Researcher: The target is neutral phospholipase A2 homolog taipoxin beta chain 1: NLVQFGKMIECAIRNRRPALDFMNYGCYCGKGGSGTPVDDLDRCCQVHDECYAEAEKHGCYPSLTTYTWECRQVGPYCNSKTQCEVFVCACDFAAAKCFAQEDYNPAHSNINTGERCK

The starting antibody Fv, numbered sequentially along each chain, is: VH: EVQLVQSGAEVKKPGASVKVSCKASGYTVSDYPIHWVRQAPGQGLEWIGYIQPKLDFTTYRRKFQGRVTMTADTSTSTVYMELSSLRSEDTAVYYCARLNGEYGLWTFSYWGQGTLVTVSS VL: DVQVTQSPSSLSASVGDRVTITCRSSQSLQDEKGKNLLSWYLHKPGKAPQLLIYEASSRASGVPDRFSGSGSGTDFTLTISSLQPEDFATYYCQQNLYFPLTFGQGTKVEIK

Modelled complex:
């Protein structure tokens, strides 16, 4: 679920910043999604949005699915067992790993999506 | 249409490793997980694990954890399964498989032709 | 792990016979939407497995009408209404709700 996703992000980035910093970033991080991603971090969110859309096609509820995972020394680890839990955990894992690899640009936080995300 | 073409048969000694390839065509390899299933002589089908190439995400059956590694090279549309510390009971035909996007995520409609791996001294 | 167990392990039958193979799961295979995530495959030596039935009762594209699946929860059945010469093979059920994905041990159908 989304609470677990936030904790997974913080695990992957080693608590360098709060998960809330990603809740309204670029065109795709947080609510909504359209247009060209403003940077590679935003592209991580675009892929995550697409991953959730694919899960929904298969009858999952990604934001509400409670999966099993743990924060290990090398990063987050999914150990879920059902189809939807594994799929949604995989979506969140990939995004959290992607966030750990990309730079955060404060100028892309809380942008005007109506103007810049066409 | 969708095709999965695997590398050829291999003969290995106990303790060695084998890396089997599965080349996908007819679709974008990163769009679907690739599963690996094997059948030892006289035995049934056994699921090994899967890789989601787009996500760089893998899940392995517990008995194979520590011995199996699945990787993908999206530039060549190829998925690999490497099994290490081979034993005689690892002798099997190894299949890669992909689901049909219309049926559920784990119902295998597309299969590779199989790769015989023989482990003998 | 979820175990799926087939019965019988093997059988001999004549062309035209009705054949029934059962599959029992150690846990319910019904998902949150009421779908039963159980598949049936046909496997001949030297060939890749072929999907026959998905979601317990739905026939895959191109599969003849003589193949049907039924059941729910933990008990499932594959029926071949009139056995044909090309139907001698080993049949596997597979649960696809829980990881690891698991197959039944197989049922070998031999033509007399």
């Amino acid at each position: 679920n989304l609470v677990q996703f936030g904790k997974m992000i913080e695990c992957a980035i080693r608590n360098r910043r709060p998960a809330l910093d990603f809740m309204n970033y670029g065109c795709y991080c947080g609510k909504g999604g359209s247009g060209t991603p403003v940077d590679d971090l935003d592209r991580c969110c675009q892929v995550h949005d697409e991953c959730y859309a694919e899960a929904e096609k298969h009858g999952c509820y990604p934001s509400l699915t409670t999966y099993t995972w743990e924060c290990r020394q090398v990063g987050p680890y999914c150990n879920s067992k059902t189809q939807c839990e594994v799929f949604v955990c995989a979506c969140d894992f990939a995004a959290a790993k992607c966030f750990a690899q990309e730079d955060y640009n404060p100028a892309h936080s809380n942008i005007n999506t109506g103007e810049r995300c066409k | 249409e969708v095709q999965l073409v695997q590398s050829g048969a291999e003969v290995k000694k106990p303790g060695a490793s084998v890396k089997v390839s599965c080349k996908a065509s007819g679709y974008t390899v990163s769009d679907y997980p690739i599963h690996w299933v094997r059948q030892a002589p006289g035995q049934g089908l056994e699921w090994i694990g899967y890789i989601q190439p787009k996500l760089d995400f893998t899940t392995y059956r517990r008995k194979f954890q520590g011995r199996v590694t699945m990787t993908a090279d999206t530039s060549t549309s190829t998925v690999y399964m490497e099994l290490s510390s081979l034993r005689s009971e690892d002798t099997a035909v190894y299949y890669c498989a992909r689901l049909n996007g219309e049926y559920g995520l784990w119902t295998f409609s597309y299969w590779g032709q199989g790769t015989l791996v023989t482990v003998s001294s | 792990d979820v175990q799926v167990t087939q019965s019988p392990s093997s059988l001999s039958a004549s062309v035209g016979d009705r054949v029934t193979i059962t599959c029992r799961s150690s846990q319910s295979l019904q998902d949150e939407k009421g779908k039963n995530l159980l598949s049936w495959y046909l496997h001949k030596p030297g060939k890749a497995p072929q999907l026959l039935i998905y979601e317990a009762s739905s026939r895959a594209s191109g599969v003849p009408d003589r193949f049907s699946g039924s059941g729910s929860g933990t008990d499932f059945t594959l029926t071949i209404s009139s056995l044909q010469p090309e139907d001698f093979a080993t049949y596997y059920c597979q649960q696809n709700l829980y990881f690891p994905l698991t197959f039944g041990q197989g049922t070998k159908v031999e033509i007399k």

Modeller: All structures and effects on binding described here are computed rather than measured.

Researcher: The first trial is heavy-chain K54R/D56G/W106Y. What happens?

Modeller: K54 and D56 form salt bridges with target E50 and K97, and W106 rests against target Q83. Predicted affinity decreases sharply. No reliable pose emerges, and although glycine cannot keep the K97 bridge, this trial cannot separate the three changes.

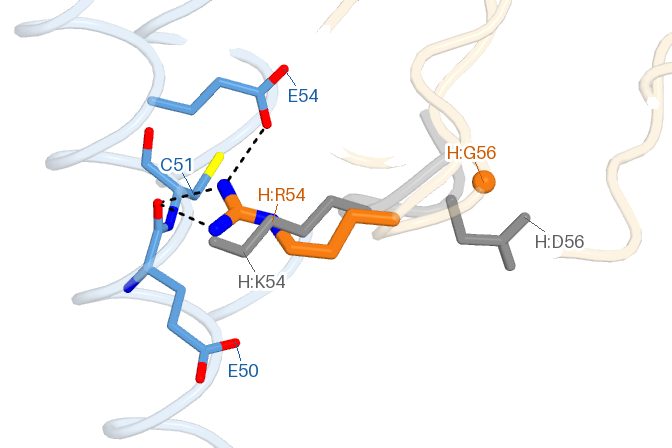
Heavy-chain K54R/D56G near target E50, C51 and E54, with old side chains gray, new ones orange and target residues blue. Throughout, dashed lines are the polar contacts of just the one model drawn; the discussion ignores those that don't recur across predictions.

Researcher: What about heavy-chain L55Y/G101A with light-chain F99S?

Modeller: L55 sits against target C51, A90 and A94, G101 grazes target H58, and F99 contacts target K81 and V86. This is a much poorer predicted binder, with no dependable pose. Tyrosine may be too large for leucine's place.

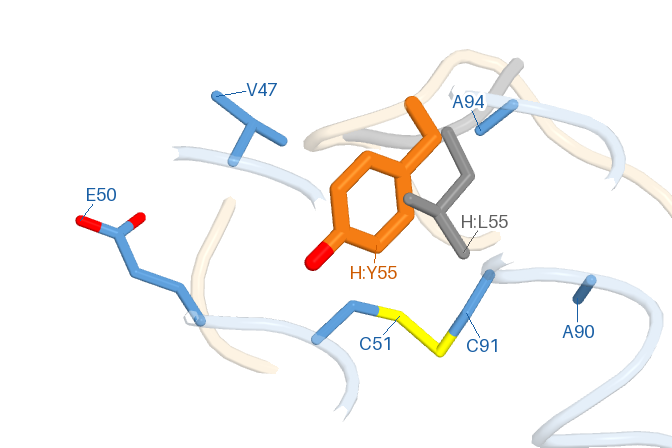
Heavy-chain L55Y among target C51, A90 and A94.

Researcher: And heavy-chain Q52A/L55W with light-chain K33H?

Modeller: Q52 brushes target F87 and A90, L55 occupies that same helical patch, and K33 meets target G59. Predicted affinity decreases steeply, and the pose is uncertain. Bulk at heavy-chain 55 is again a suspect, though not isolated.

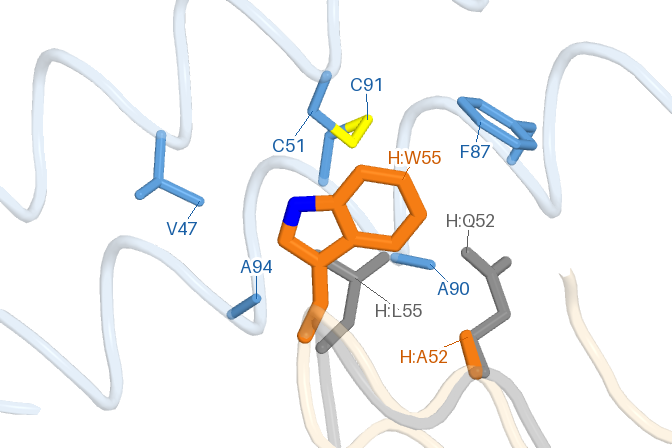
Heavy-chain Q52A/L55W near target C51, F87, A90 and A94.

Researcher: What does heavy-chain L105Y do alone?

Modeller: L105 lies against target H58 and F87. Predicted affinity is essentially unchanged, so the parent sequence stays. Tyrosine touches target H58 and G59 and hydrogen-bonds to the H58 backbone, perhaps offsetting the lost F87 contact.

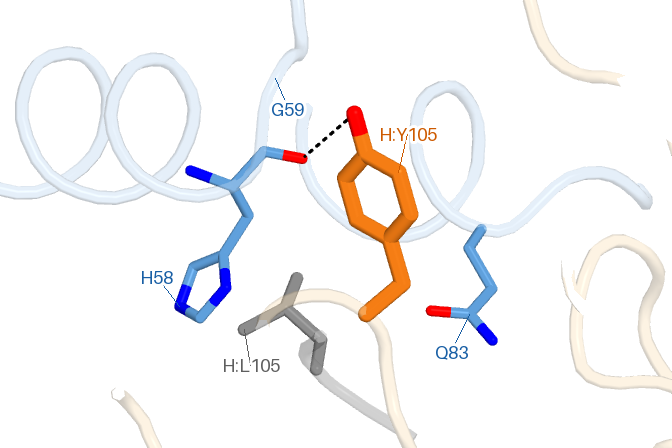
Heavy-chain L105Y with target H58, G59 and Q83.

Researcher: Next is heavy-chain P53A/D56G with light-chain L97F.

Modeller: P53 has no consistent contact, D56 pairs with target K97, and L97 shares a backbone hydrogen bond with target Q83. The result is a far poorer predicted binder that cannot be placed confidently. D56G, shared with the first trial, may be responsible.

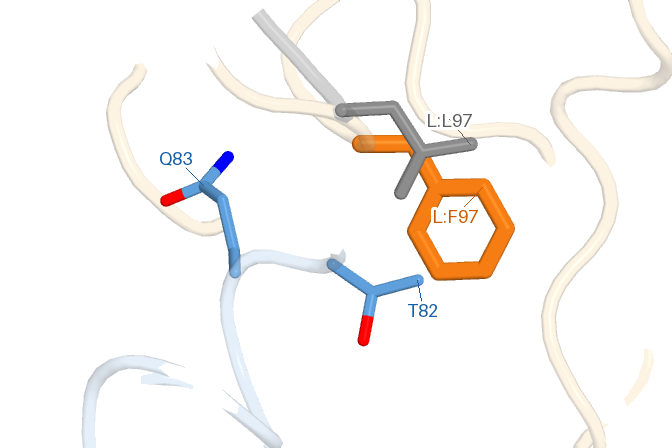
Light-chain L97F beside target T82 and Q83.

Researcher: How does heavy-chain L55I/F57T/W106F fare?

Modeller: L55 covers target C51, A90 and A94, F57 covers target C78, A90 and F93, and W106 meets target Q83. Predicted affinity decreases. Isoleucine keeps leucine's contacts and F106 adds target H58 and F87, but threonine only skims A90. The pose shifts and the bridge to target K97 disappears. Losing the ring at 57 plausibly contributes.

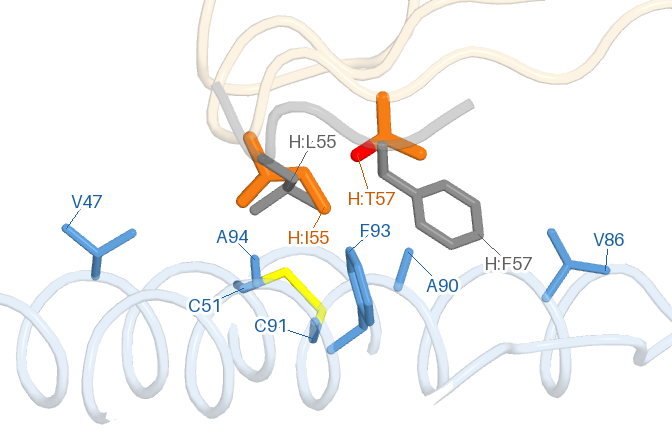
Heavy-chain L55I/F57T near target C51, A90, F93 and A94.

Researcher: And heavy-chain W106Y by itself?

Modeller: The tryptophan leans on target Q83. Predicted affinity increases slightly, making this the parent sequence. Tyrosine keeps the same contact, so the contacts leave the gain unexplained.

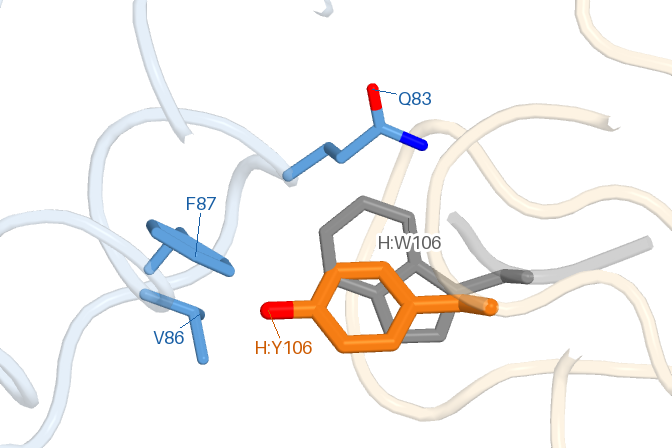
Heavy-chain W106Y with target Q83, V86 and F87.

Researcher: What about heavy-chain D56G by itself?

Modeller: D56 makes the salt bridge to target K97. Predicted affinity decreases greatly, leaving no trustworthy pose. The charge pair probably anchors this loop, though glycine's flexibility could also hurt.

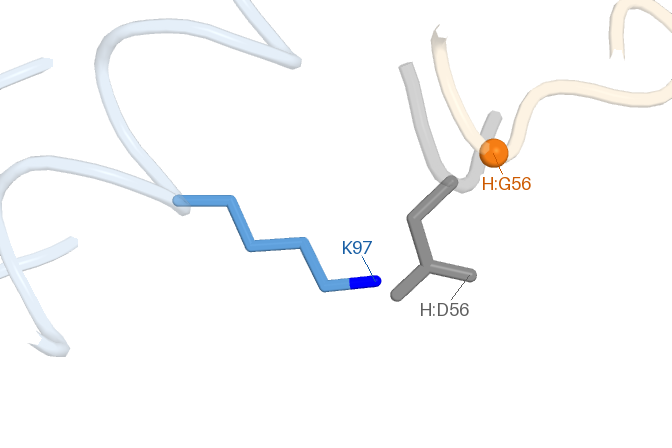
Heavy-chain D56G beside target K97.

Researcher: What follows from light-chain F99N?

Modeller: F99 presses against target K81 and V86 and bonds to K81 backbone to backbone. It gives a slightly poorer predicted binder. Asparagine adds a hydrogen bond to the target S80 backbone but gives up packing against K81, and light-chain N96 loses its bond to target Q83. The exchange apparently falls just short.

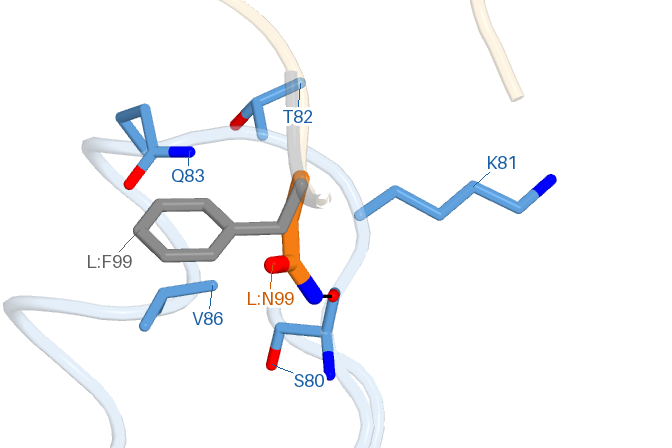
Light-chain F99N near target S80, K81 and V86.

Researcher: Now take heavy-chain Q52Y with light-chain L97F/F99N.

Modeller: Q52 has no persistent contact here, L97 bonds to the target Q83 backbone, and F99 meets target K81 and V86. Predicted affinity increases, and all three changes enter the parent sequence. Y52 reaches target F87, F97 adds target T82, and N99 bonds to the target S80 backbone. Since F99N alone is slightly unfavorable, the new rings may supply the gain, but neither is isolated.

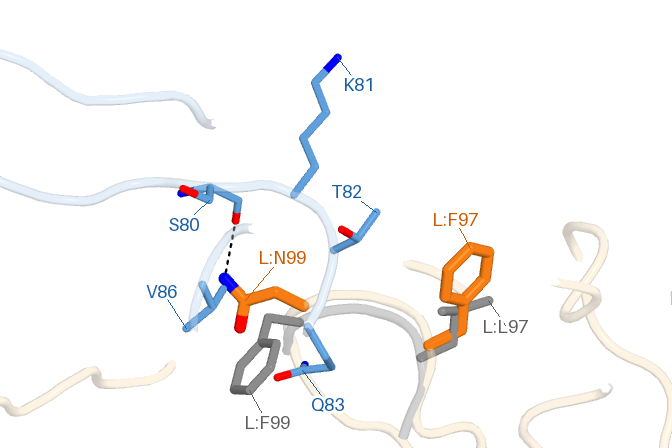
Light-chain L97F/F99N along target S80, K81, T82 and Q83.

Researcher: What of heavy-chain V29L/K54R/L105Y?

Modeller: V29 makes no regular contact, K54 now touches target V47, and L105 meets target H58, Q83 and F87. This is a poorer predicted binder. R54 bridges to target E50, but Y105 makes only glancing contacts and the pose shifts. Heavy-chain L55 loses target C51 and A90, and heavy-chain Y50 loses target V86, which may outweigh the bridge.

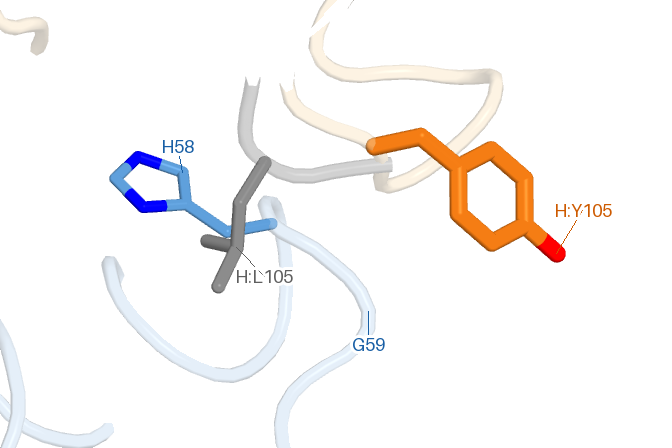
Heavy-chain L105Y near target H58 and G59.

Researcher: And heavy-chain G101I with light-chain E32K/N99F?

Modeller: G101 and E32 lightly touch target H58 and Y61 respectively, while N99 engages target S80, K81 and V86. Predicted affinity decreases a little. I101 settles against H58, K32 has no steady partner, and F99 loses the S80 bond. Heavy-chain R62 also approaches target K81, so repulsion may contribute.

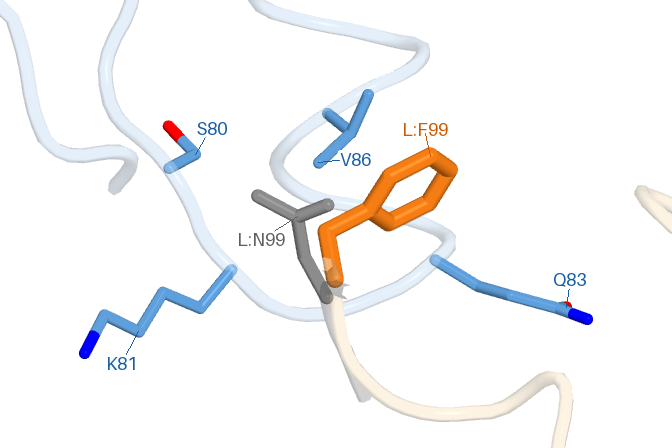
Light-chain N99F with target S80, K81 and V86.

Researcher: How does heavy-chain K54R do alone?

Modeller: K54 rests on target V47. Predicted affinity decreases. Arginine keeps that contact and adds a salt bridge to target E50, but heavy-chain Y50 again loses target V86. The bridge seems to cost packing elsewhere.

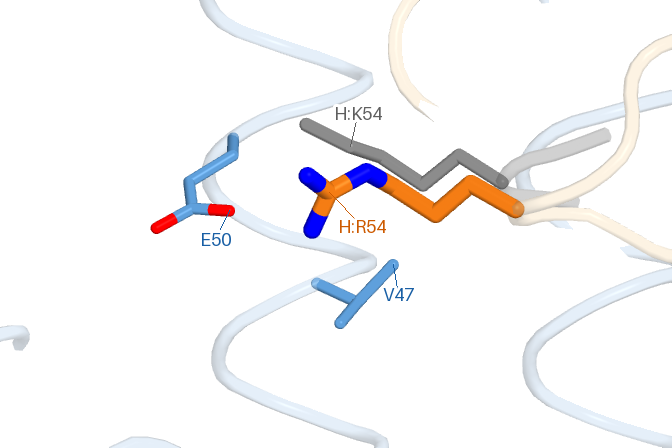
Heavy-chain K54R beside target V47 and E50.

Researcher: What about light-chain Y98L?

Modeller: Y98 lies against target T82. The change yields a poorer predicted binder. Leucine touches target K81 and T82, but neighboring light-chain N99 loses target S80 and V86, suggesting that tyrosine helps position the loop.

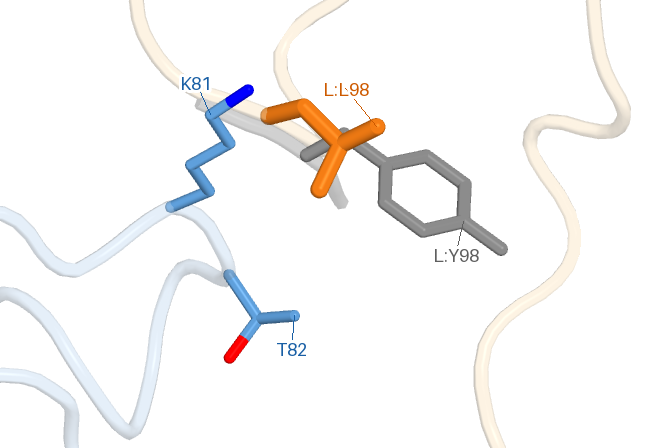
Light-chain Y98L beside target K81 and T82.

Researcher: What does heavy-chain L105Y do in the current parent sequence?

Modeller: L105 contacts target H58, Q83 and F87. Predicted affinity increases, and the change is carried forward. Tyrosine only grazes H58, while heavy-chain F57 gains target V86 and light-chain K33 loses target Y61. These contacts hardly explain the gain. Given its earlier neutral result, the benefit appears to depend on the surrounding sequence.

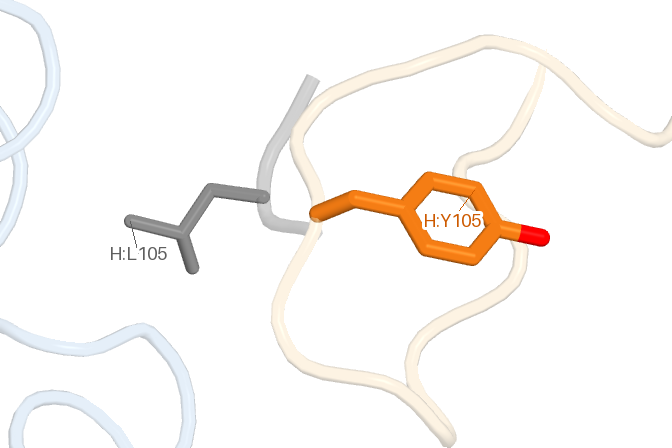
Heavy-chain L105Y, with no target residue close enough to be drawn.

Researcher: And heavy-chain Y52F?

Modeller: Y52 sits against target F87. Predicted affinity decreases sharply. Phenylalanine retains that contact, and heavy-chain K54 and Y106 even gain polar interactions with target E50 and Q83. The hydroxyl seems important, but the contacts do not show why.

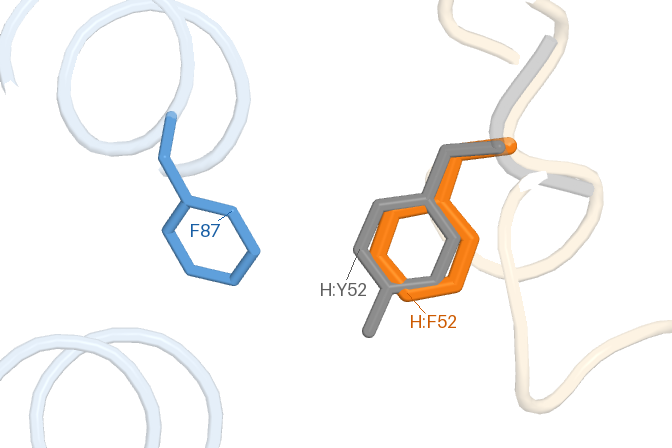
Heavy-chain Y52F beside target F87.

Researcher: Next comes heavy-chain D56G/Y105L with light-chain N99F.

Modeller: D56 pairs with target K97, Y105 brushes target H58, and N99 engages target S80, K81 and V86. This is a far poorer predicted binder, without a reliable pose. D56G could suffice to explain it, given its effect alone.

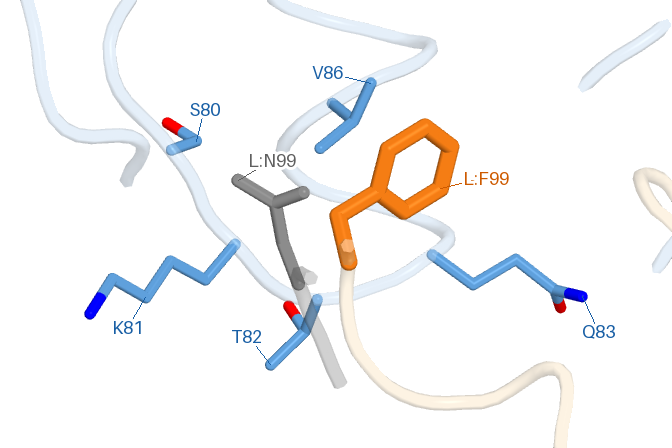
Light-chain N99F near target S80, K81 and V86.

Researcher: What happens with light-chain N99E/P100H/L101P?

Modeller: N99 bonds to the backbone of target S80 and K81, P100 skims target Q83, and L101 rests against it. Predicted affinity decreases greatly, and the pose is unresolved. Moving a proline may reshape the light-chain loop, though the changes are not separated.

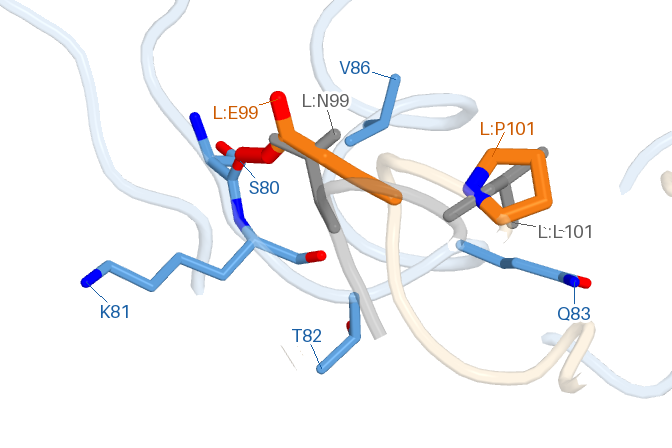
Light-chain N99E/L101P near target S80, K81 and Q83.

Researcher: Which design is best overall?

Modeller: Heavy-chain Q52Y/L105Y/W106Y with light-chain L97F/F99N is a far better predicted binder than the start, with a confidently modelled interface: VH: EVQLVQSGAEVKKPGASVKVSCKASGYTVSDYPIHWVRQAPGQGLEWIGYIYPKLDFTTYRRKFQGRVTMTADTSTSTVYMELSSLRSEDTAVYYCARLNGEYGYYTFSYWGQGTLVTVSS VL: DVQVTQSPSSLSASVGDRVTITCRSSQSLQDEKGKNLLSWYLHKPGKAPQLLIYEASSRASGVPDRFSGSGSGTDFTLTISSLQPEDFATYYCQQNFYNPLTFGQGTKVEIK

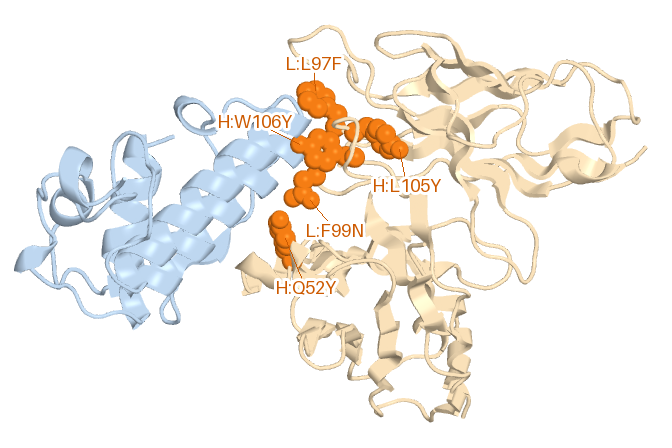
The whole final complex, with the target pale blue, the binder pale orange and side chains that differ from the start as orange spheres.

Researcher: So what does this target want from a binder?

Modeller: The predictions favor hydrophobic coverage of its helices by the heavy chain: Y50 on target V86, tyrosine specifically at 52 on target F87, leucine at 55 against target C51, A90 and A94, and an aromatic ring at 57 reaching target F93. Beside these, heavy-chain D56 supplies a negative charge for target K97. Tyrosine is slightly preferred at heavy-chain 106, and at 105 only in the later background.

Along target S80 to Q83, they favor backbone hydrogen bonds from light-chain 97 to 99, with tyrosine at 98. Light-chain F97 and N99 are supported as a set with heavy-chain Y52.

They disfavor heavy-chain D56G, Y52F and K54R, and light-chain Y98L. Combined changes also caution, less firmly, against large rings at heavy-chain 55, a small residue at heavy-chain 57 and moving the light-chain proline at 100. An added salt bridge or hydrogen bond need not increase predicted affinity when existing packing is lost.